Reading a minibinder interface on a hydrogenase maturation protease

A methionine, flexible and oily, sits on a helix of the target, an archaeal hydrogenase maturation protease. Around it lie other nonpolar side chains and several charged ones, all facing a 92-residue helical minibinder. Every structure and binding effect here is a computed prediction, with no experiment behind it.

Target sequence: MRVVVLGIGNILLRDEGVGVRVVEELRKLELPDYVEVYDGATLGIALLNLLSDSDKAVIVDAVFGGGKPGDIYRFSLYEILDTPLKNLISAHDIDFVTAFKMGKDLLNLPQNIVVVGIEPKTIEEGMELSDEVKKAIPKAIEIILEEIRGL

Starting binder: MSKMELMREKALELMDEYGMEEDDQEKFLDALDEFGEQIDELAEEEGDEVYDEFEEKLDLQEEFVERQGASGPRGVFFDVAFSAIKEFLRNN

Computed backbone of the complex, before any changes:
């Protein structure tokens, strides 16, 4: 059993780094031995090397769901693969989605991949999360822990 | 030859060398076409800097995979993907 949690985003672009910030906090917790937590940064295609041979993955990222800043979304990656996604996820995740489509039948990728998305407020140069997005982190962690333990 | 055609040609060259199944080759090419269309659309909205930005990201991704190691089917996958996408990004 191997569960992989990936935080994705660019920490130099304020709220775009929220996925990485969430997994930084998650690592401070005591987690089951079967859980691996990674800072995936913006490594796009290369992230498939981390996902390969896992039984489940949880991806944490900024997601534009049309809600309020700090809103949290929870959905399967497979639900969105065949949908035009340019307004739902960061445009800079195009290479990851492309690679996943190329690799899903060639590589041993998990069939259970959950995205935990956080609605951003501010994307610009800077290291600081907006207050609304920062306040969402504890709830995002609760959801991730549910996914890790619910298998 | 267009950047899309260069990308497809590089992918086909490598996939033939590796002996990839025809159905898998078609899936690779379909995804690469989609990538090219999405990047071109992004560049129309944000400017041609997008091609350079993705190329810089790709170089970092290659370094990451090299350090972790990837062999067998994973090694083939990354070699085809990185090589083909570089052809697209560099020819703008």
């Amino acid at each position: 059993m191997r569960v992989v949690v990936l935080g994705i985003g660019n920490i130099l672009l304020r709220d775009e780094g929220v996925g990485v910030r969430v997994v930084e906090e998650l690592r401070k917790l005591e987690l089951p031995d079967y859980v691996e937590v990674y800072d995936g940064a913006t490594l796009g295609i290369a992230l498939l090397n981390l996902l390969s041979d896992s039984d489940k993955a949880v991806i944490v990222d900024a997601v534009f769901g049309g809600g309020k800043p700090g809103d949290i979304y929870r959905f399967s990656l497979y639900e969105i693969l065949d949908t035009p996604l340019k307004n739902l996820i960061s445009a800079h995740d195009i290479d990851f989605v492309t690679a996943f489509k190329m690799g899903k039948d060639l590589l041993n990728l998990p069939q259970n991949i959950v995205v935990v998305g956080i609605e951003p407020k501010t994307i610009e140069e800077g290291m600081e999360l907006s207050d609304e997005v920062k306040k969402a982190i504890p709830k995002a962690i609760e959801i991730i822990l549910e996914e890790i333990r619910g298998l | 030859m267009s950047k899309m055609e260069l990308m497809r040609e590089k992918a086909l060259e490598l996939m033939d060398e590796y002996g990839m199944e025809e159905d898998d080759q078609e899936k690779f090419l379909d995804a690469l076409d989609e990538f090219g269309e999405q990047i071109d659309e992004l560049a129309e909205e944000e400017g041609d800097e997008v091609y350079d930005e993705f190329e810089e990201k790709l170089d970092l991704q290659e370094e990451f995979v090299e350090r972790q190691g990837a062999s067998g089917p994973r090694g083939v996958f990354f070699d085809v993907a990185f090589s083909a996408i570089k052809e697209f990004l560099r020819n703008n």

Each design is made from, and compared with, the template: the best binder so far, initially the starting one. Replacements are always in the binder, and target residues are marked as such.

1. Q: What does F77L/F78S do in helix 4?

A: The modelled interaction gets much weaker, with no reliable pose. In the template, F77 lies against target L48, A99, M102, G103 and L107, and F78 against target I45, L48 and N49. Smaller side chains probably leave this largely nonpolar surface poorly covered.

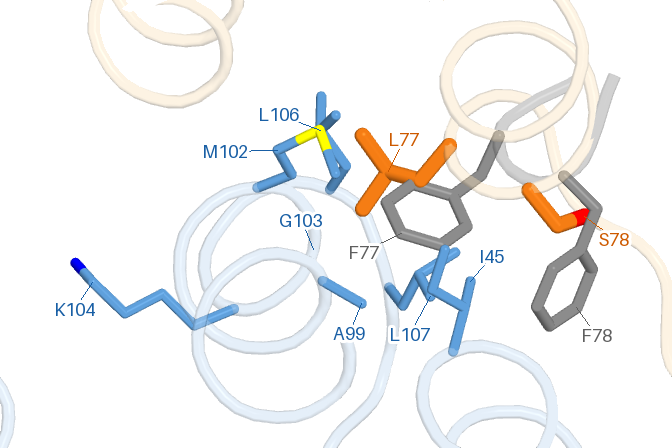
F77L/F78S overlaid on the template's pose near target I45, M102 and L107, with old side chains gray, new ones orange and target residues blue, as in all close-ups. These views use one predicted model apiece and draw its polar contacts as dashes; the discussion ignores those that don't recur across predictions.

2. Q: How does M20F/R74H/F82N compare?

A: It is predicted to weaken binding greatly. Loop residue F20 still meets target L106. H74 trades arginine's hydrogen bonds to target N49 for one to target S52, while polar N82 loses phenylalanine's contact with target I45. Neighboring F78 also loses contacts, so no single cause stands out.

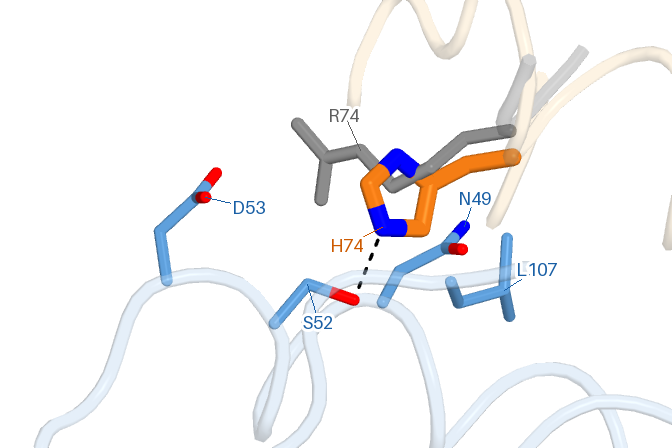
R74H beside target N49, S52, D53 and L107.

3. Q: What follows from F54A/R74K, in helices 3 and 4?

A: Predicted binding is about the same, and the template stays. A54 gives up contact with target H92 and D95. K74 exchanges the hydrogen bonds to target N49 for a salt bridge with target D53, which may offset the losses.

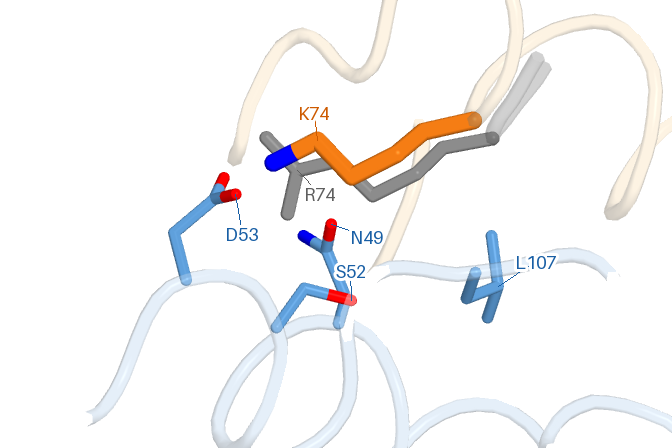
R74K with target N49, S52, D53 and L107.

4. Q: How does the complex respond to L42Q/G69Q/F82I?

A: The design is predicted to destabilize it severely. In helix 2, Q42 leaves target A91 and only grazes target I94. Loop residue Q69 loses glycine's backbone hydrogen bond to target N49, and I82 fails to hold target I45. Any of these losses could matter.

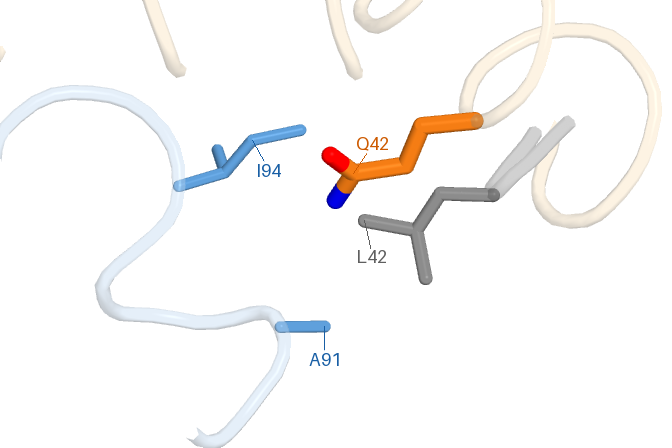
L42Q near target A91 and I94.

5. Q: What about A31G/L32W, side by side in helix 2?

A: The modelled interaction gets weaker. Both original residues touch target M102. W32 still does, but G31 hardly reaches it, and K27 loses its salt bridge to target D105. The bulky tryptophan may shift the helix, though its effect is not isolated.

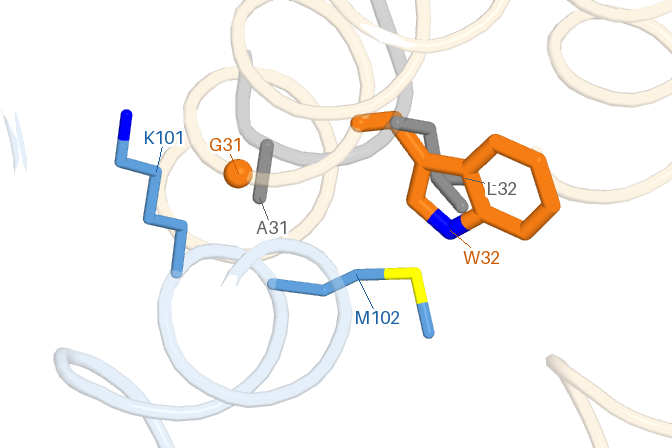
A31G/L32W by target K101 and M102, with the old binder overlaid on the new pose.

6. Q: Does F28Y/E46K, also in helix 2, change anything?

A: Predicted binding hardly changes, so neither replacement is kept. Y28 covers target M102 and L106 as phenylalanine does, suggesting room for a hydroxyl. E46 only brushes target H92, and K46 has no lasting contact.

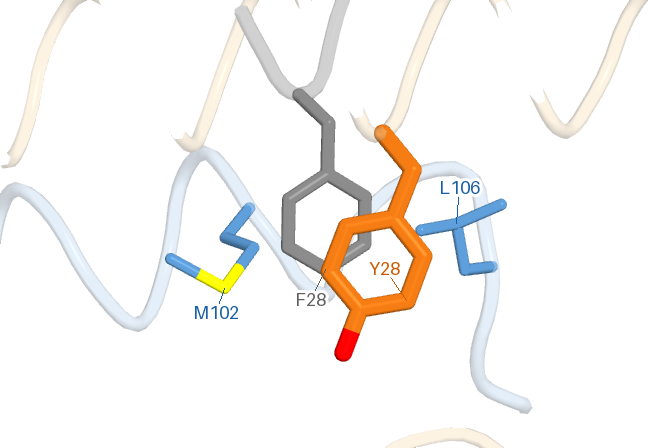
F28Y against target M102 and L106.

7. Q: What happens with D24N/A31R/F77W?

A: This is predicted to destabilize the complex greatly, and its pose is uncertain. In the template, D24 touches target L106, while A31 and F77 both meet target M102. Arginine and tryptophan may crowd that methionine, but the new contacts are unknown.

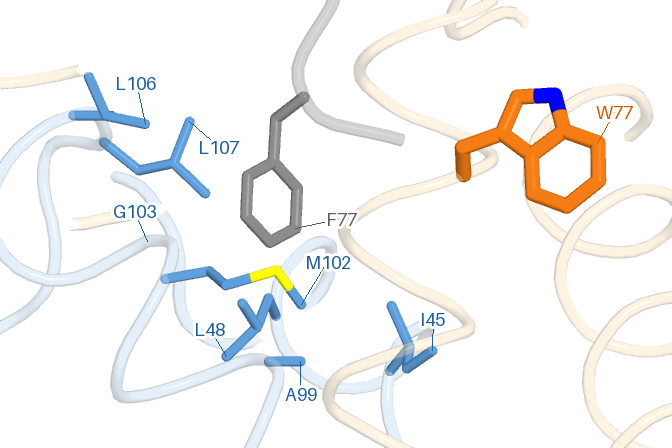
F77W overlaid on the template's pose near target L48, A99, M102 and L107.

8. Q: Where does E34L/A81K/I85F lead?

A: To a much weaker modelled interaction, without a dependable pose. Leucine cannot reproduce the salt bridge from E34 to target K101. In helix 4, A81 and I85 only skim target I45, so a charged lysine and a large ring may fit poorly there.

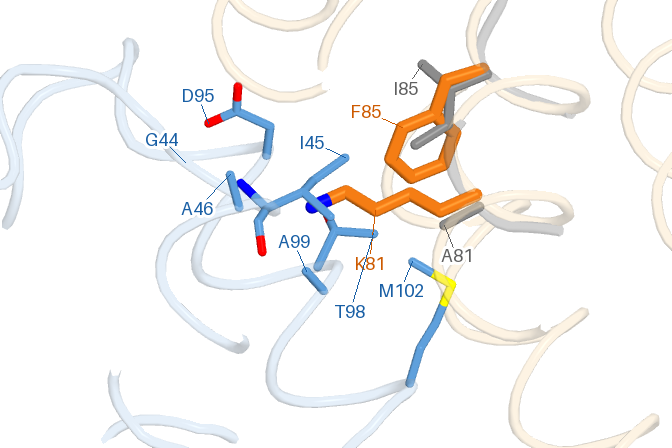
A81K/I85F overlaid on the template's pose near target I45, T98 and M102.

9. Q: How does Q61F/F77W fare?

A: Binding is predicted to weaken sharply, and no convincing pose emerges. From helix 3, Q61 hydrogen-bonds to target D95 and the backbone of target I45. A phenylalanine side chain can make neither bond, though F77W may also contribute.

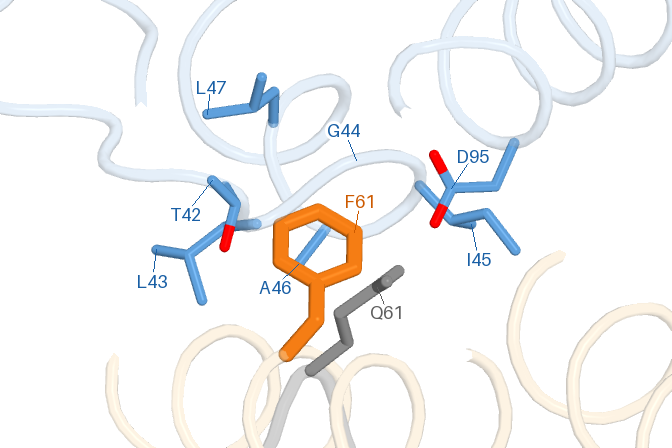
Q61F overlaid on the template's pose near target G44, I45, A46 and D95.

10. Q: What is the effect of F77Y/F82I?

A: The modelled interaction gets much weaker. Y77 keeps phenylalanine's contacts and adds a hydrogen bond to the backbone of target A99, while I82 scarcely reaches target I45. Burying a hydroxyl may cost more than the bond returns, or the loss at 82 may dominate.

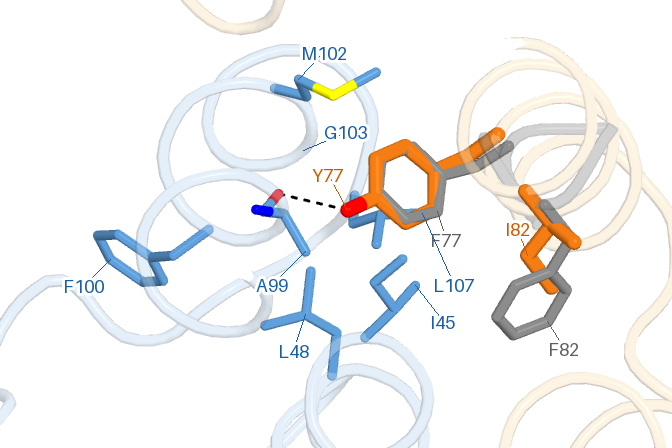
F77Y/F82I with target I45, L48, A99 and M102.

11. Q: What comes of A31V/Q38R/I85A?

A: It is predicted to weaken binding. V31 reaches target T98 and K101 as well as M102, R38 stays on target I94, and A85 loses a marginal contact. Further along helix 2, E41 loses its salt bridge to target K86, and L42 leaves target A91. Added bulk may displace the helix.

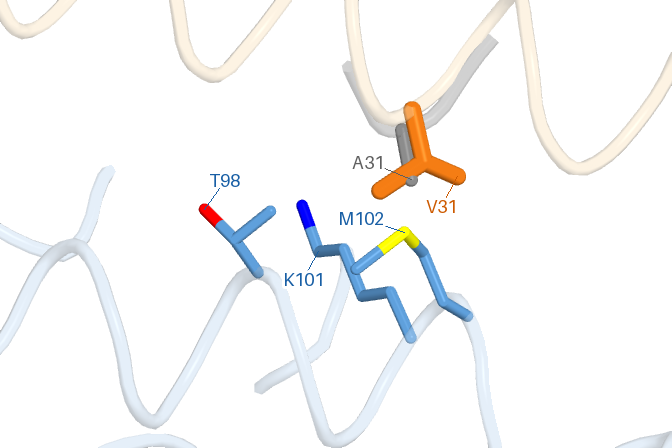
V31 from A31V beside target T98, K101 and M102.

12. Q: And A31H/L58W/F77N, spread over three helices?

A: A large destabilization of the complex is predicted, with no trustworthy pose. Polar N77 is probably a poor match for the nonpolar patch under F77. H31 adds bulk near target M102, as does W58 where leucine just grazes target I45.

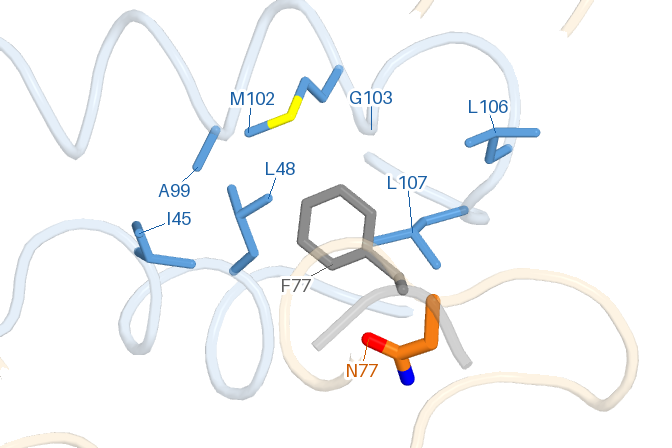
F77N overlaid on the template's pose near target L48, M102 and L107.

13. Q: What does A31G/Q38L do in helix 2?

A: It is predicted to strengthen binding, and becomes the template. L38 keeps glutamine's contact with target I94 and adds target L85, a natural pairing of nonpolar side chains. G31 only brushes target T98 and M102, while E34 now rests on target T98. Glycine may let the helix settle, but neither replacement is tested alone.

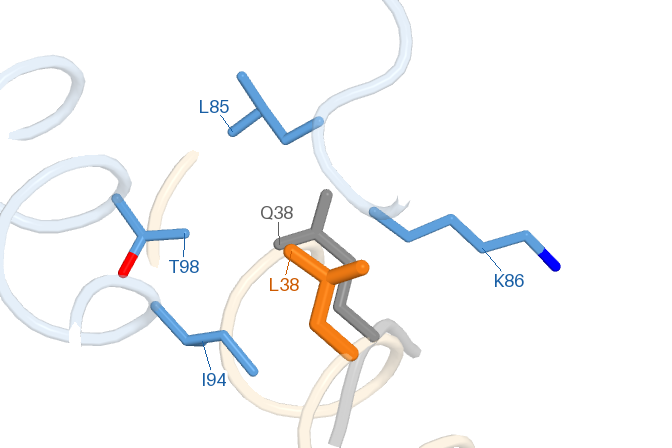
Q38L among target L85, K86, I94 and T98.

14. Q: How does D24A/K27S/K57R compare?

A: The modelled interaction gets stronger, and all three replacements enter the template. A24 moves from target L106 to D105, and may help by removing a negative charge near that aspartate. S27 swaps a salt bridge with target D105 for a hydrogen bond and also touches target K104. In helix 3, R57 retains the salt bridge to target D95 and the hydrogen bonds to the backbones of target T42 and H92, and now lies against that histidine.

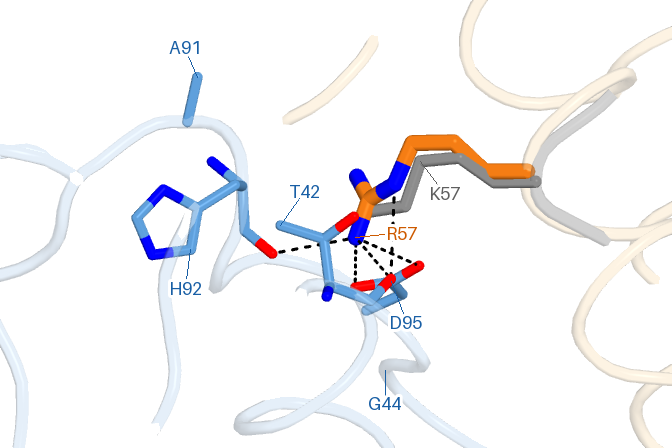
K57R with target T42, H92 and D95.

15. Q: What follows from F54S/R57N/F64I, all in helix 3?

A: Binding is predicted to weaken greatly, leaving the pose in doubt. Short, neutral asparagine cannot replace arginine's salt bridge to target D95. The design also removes the rings of F54, on that same aspartate, and F64, on target L43, A46 and L50.

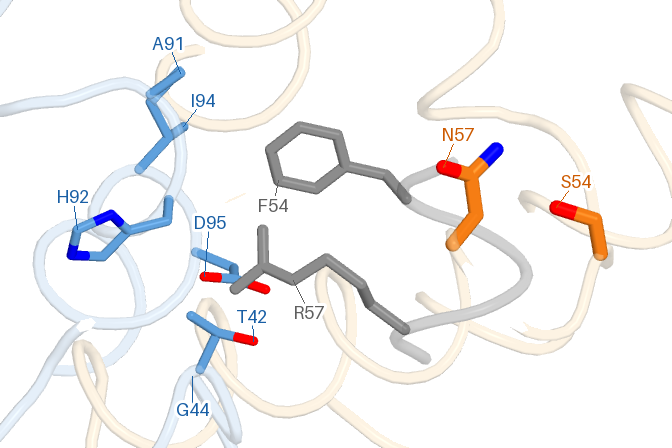
R57N/F54S overlaid on the template's pose near target T42, H92 and D95.

16. Q: How does the complex respond to L38V/R57Q/F77W?

A: The modelled interaction gets far weaker. V38 holds target I94 but loses target L85 and K86. Q57 loses arginine's salt bridge and hydrogen bonds, only skimming target T42. W77 keeps the ring's contacts and hydrogen-bonds to the backbone of target M102, yet the design fares poorly, like every other carrying tryptophan here.

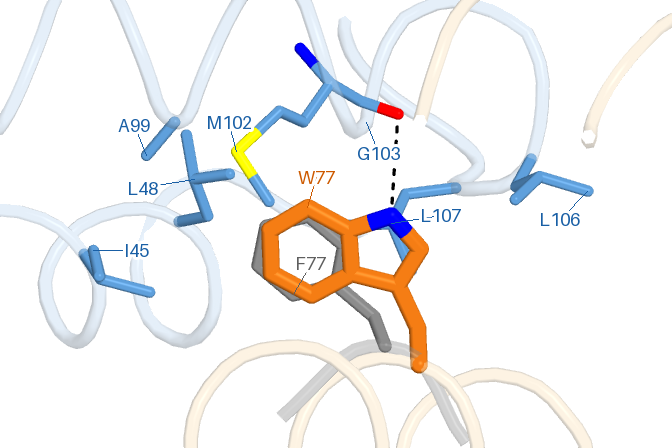
F77W among target I45, L48, M102 and L107.

17. Q: What about L32V/F35Y in helix 2?

A: Predicted binding is essentially unchanged, and the template stands. V32 still meets target M102. Y35 loses target I94 but stays on target D95, T98 and M102, so both positions seem to accept these modest changes.

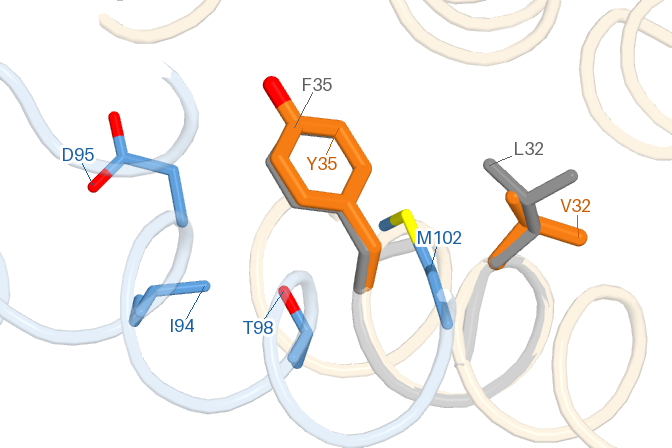
F35Y/L32V beside target I94, D95, T98 and M102.

18. Q: What happens with L38A/Q61N/F77N?

A: The design is predicted to destabilize the complex severely, and no credible pose is found. All three side chains shrink. A38 probably falls short of target L85, N61 may miss glutamine's hydrogen-bond partners, and N77 puts an amide on a nonpolar patch.

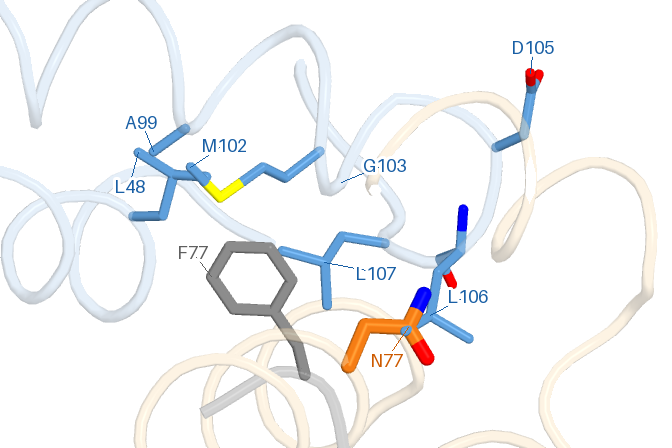
F77N overlaid on the template's pose near target L48, M102, L106 and L107.

The best binder overall is design 14, carrying D24A/K27S/A31G/Q38L/K57R. It is predicted to bind far more strongly than the starting binder, and its interface is modelled with confidence.

Final binder: MSKMELMREKALELMDEYGMEEDAQESFLDGLDEFGELIDELAEEEGDEVYDEFEERLDLQEEFVERQGASGPRGVFFDVAFSAIKEFLRNN

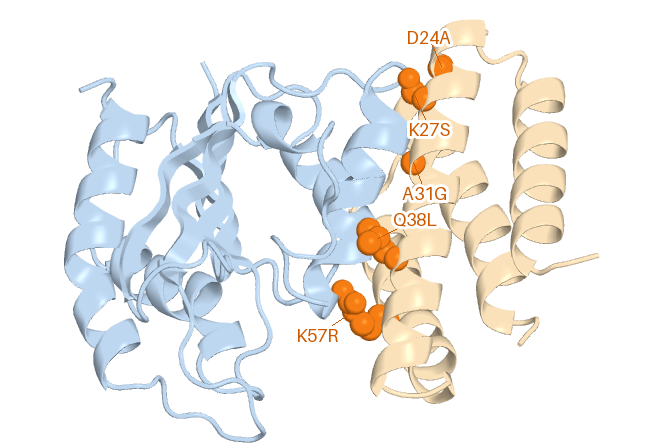
The whole final complex, with the target pale blue, the binder pale orange and side chains that differ from the start as orange spheres.

What does this target want? The predictions favor nonpolar cover from helix 4: F77 against target L48, M102 and L107, with F78 and F82 on target I45. From helix 2, they favor aromatic rings at 28 and 35 and a modest nonpolar residue at 32, all around target M102, plus leucine at 38 between target L85 and I94. Small residues suit 24, 27 and 31.

The favored polar contacts come from R57 and Q61, which both engage target D95 and the target's backbone. E34 pairs with target K101, and a positive residue at 74 with target D53.

The predictions argue against replacing F77, F82 or Q61, putting a neutral amide at 57, or enlarging 31. Every design changes several positions at once, so these preferences are inferences from combinations, and whether any design really binds remains unknown.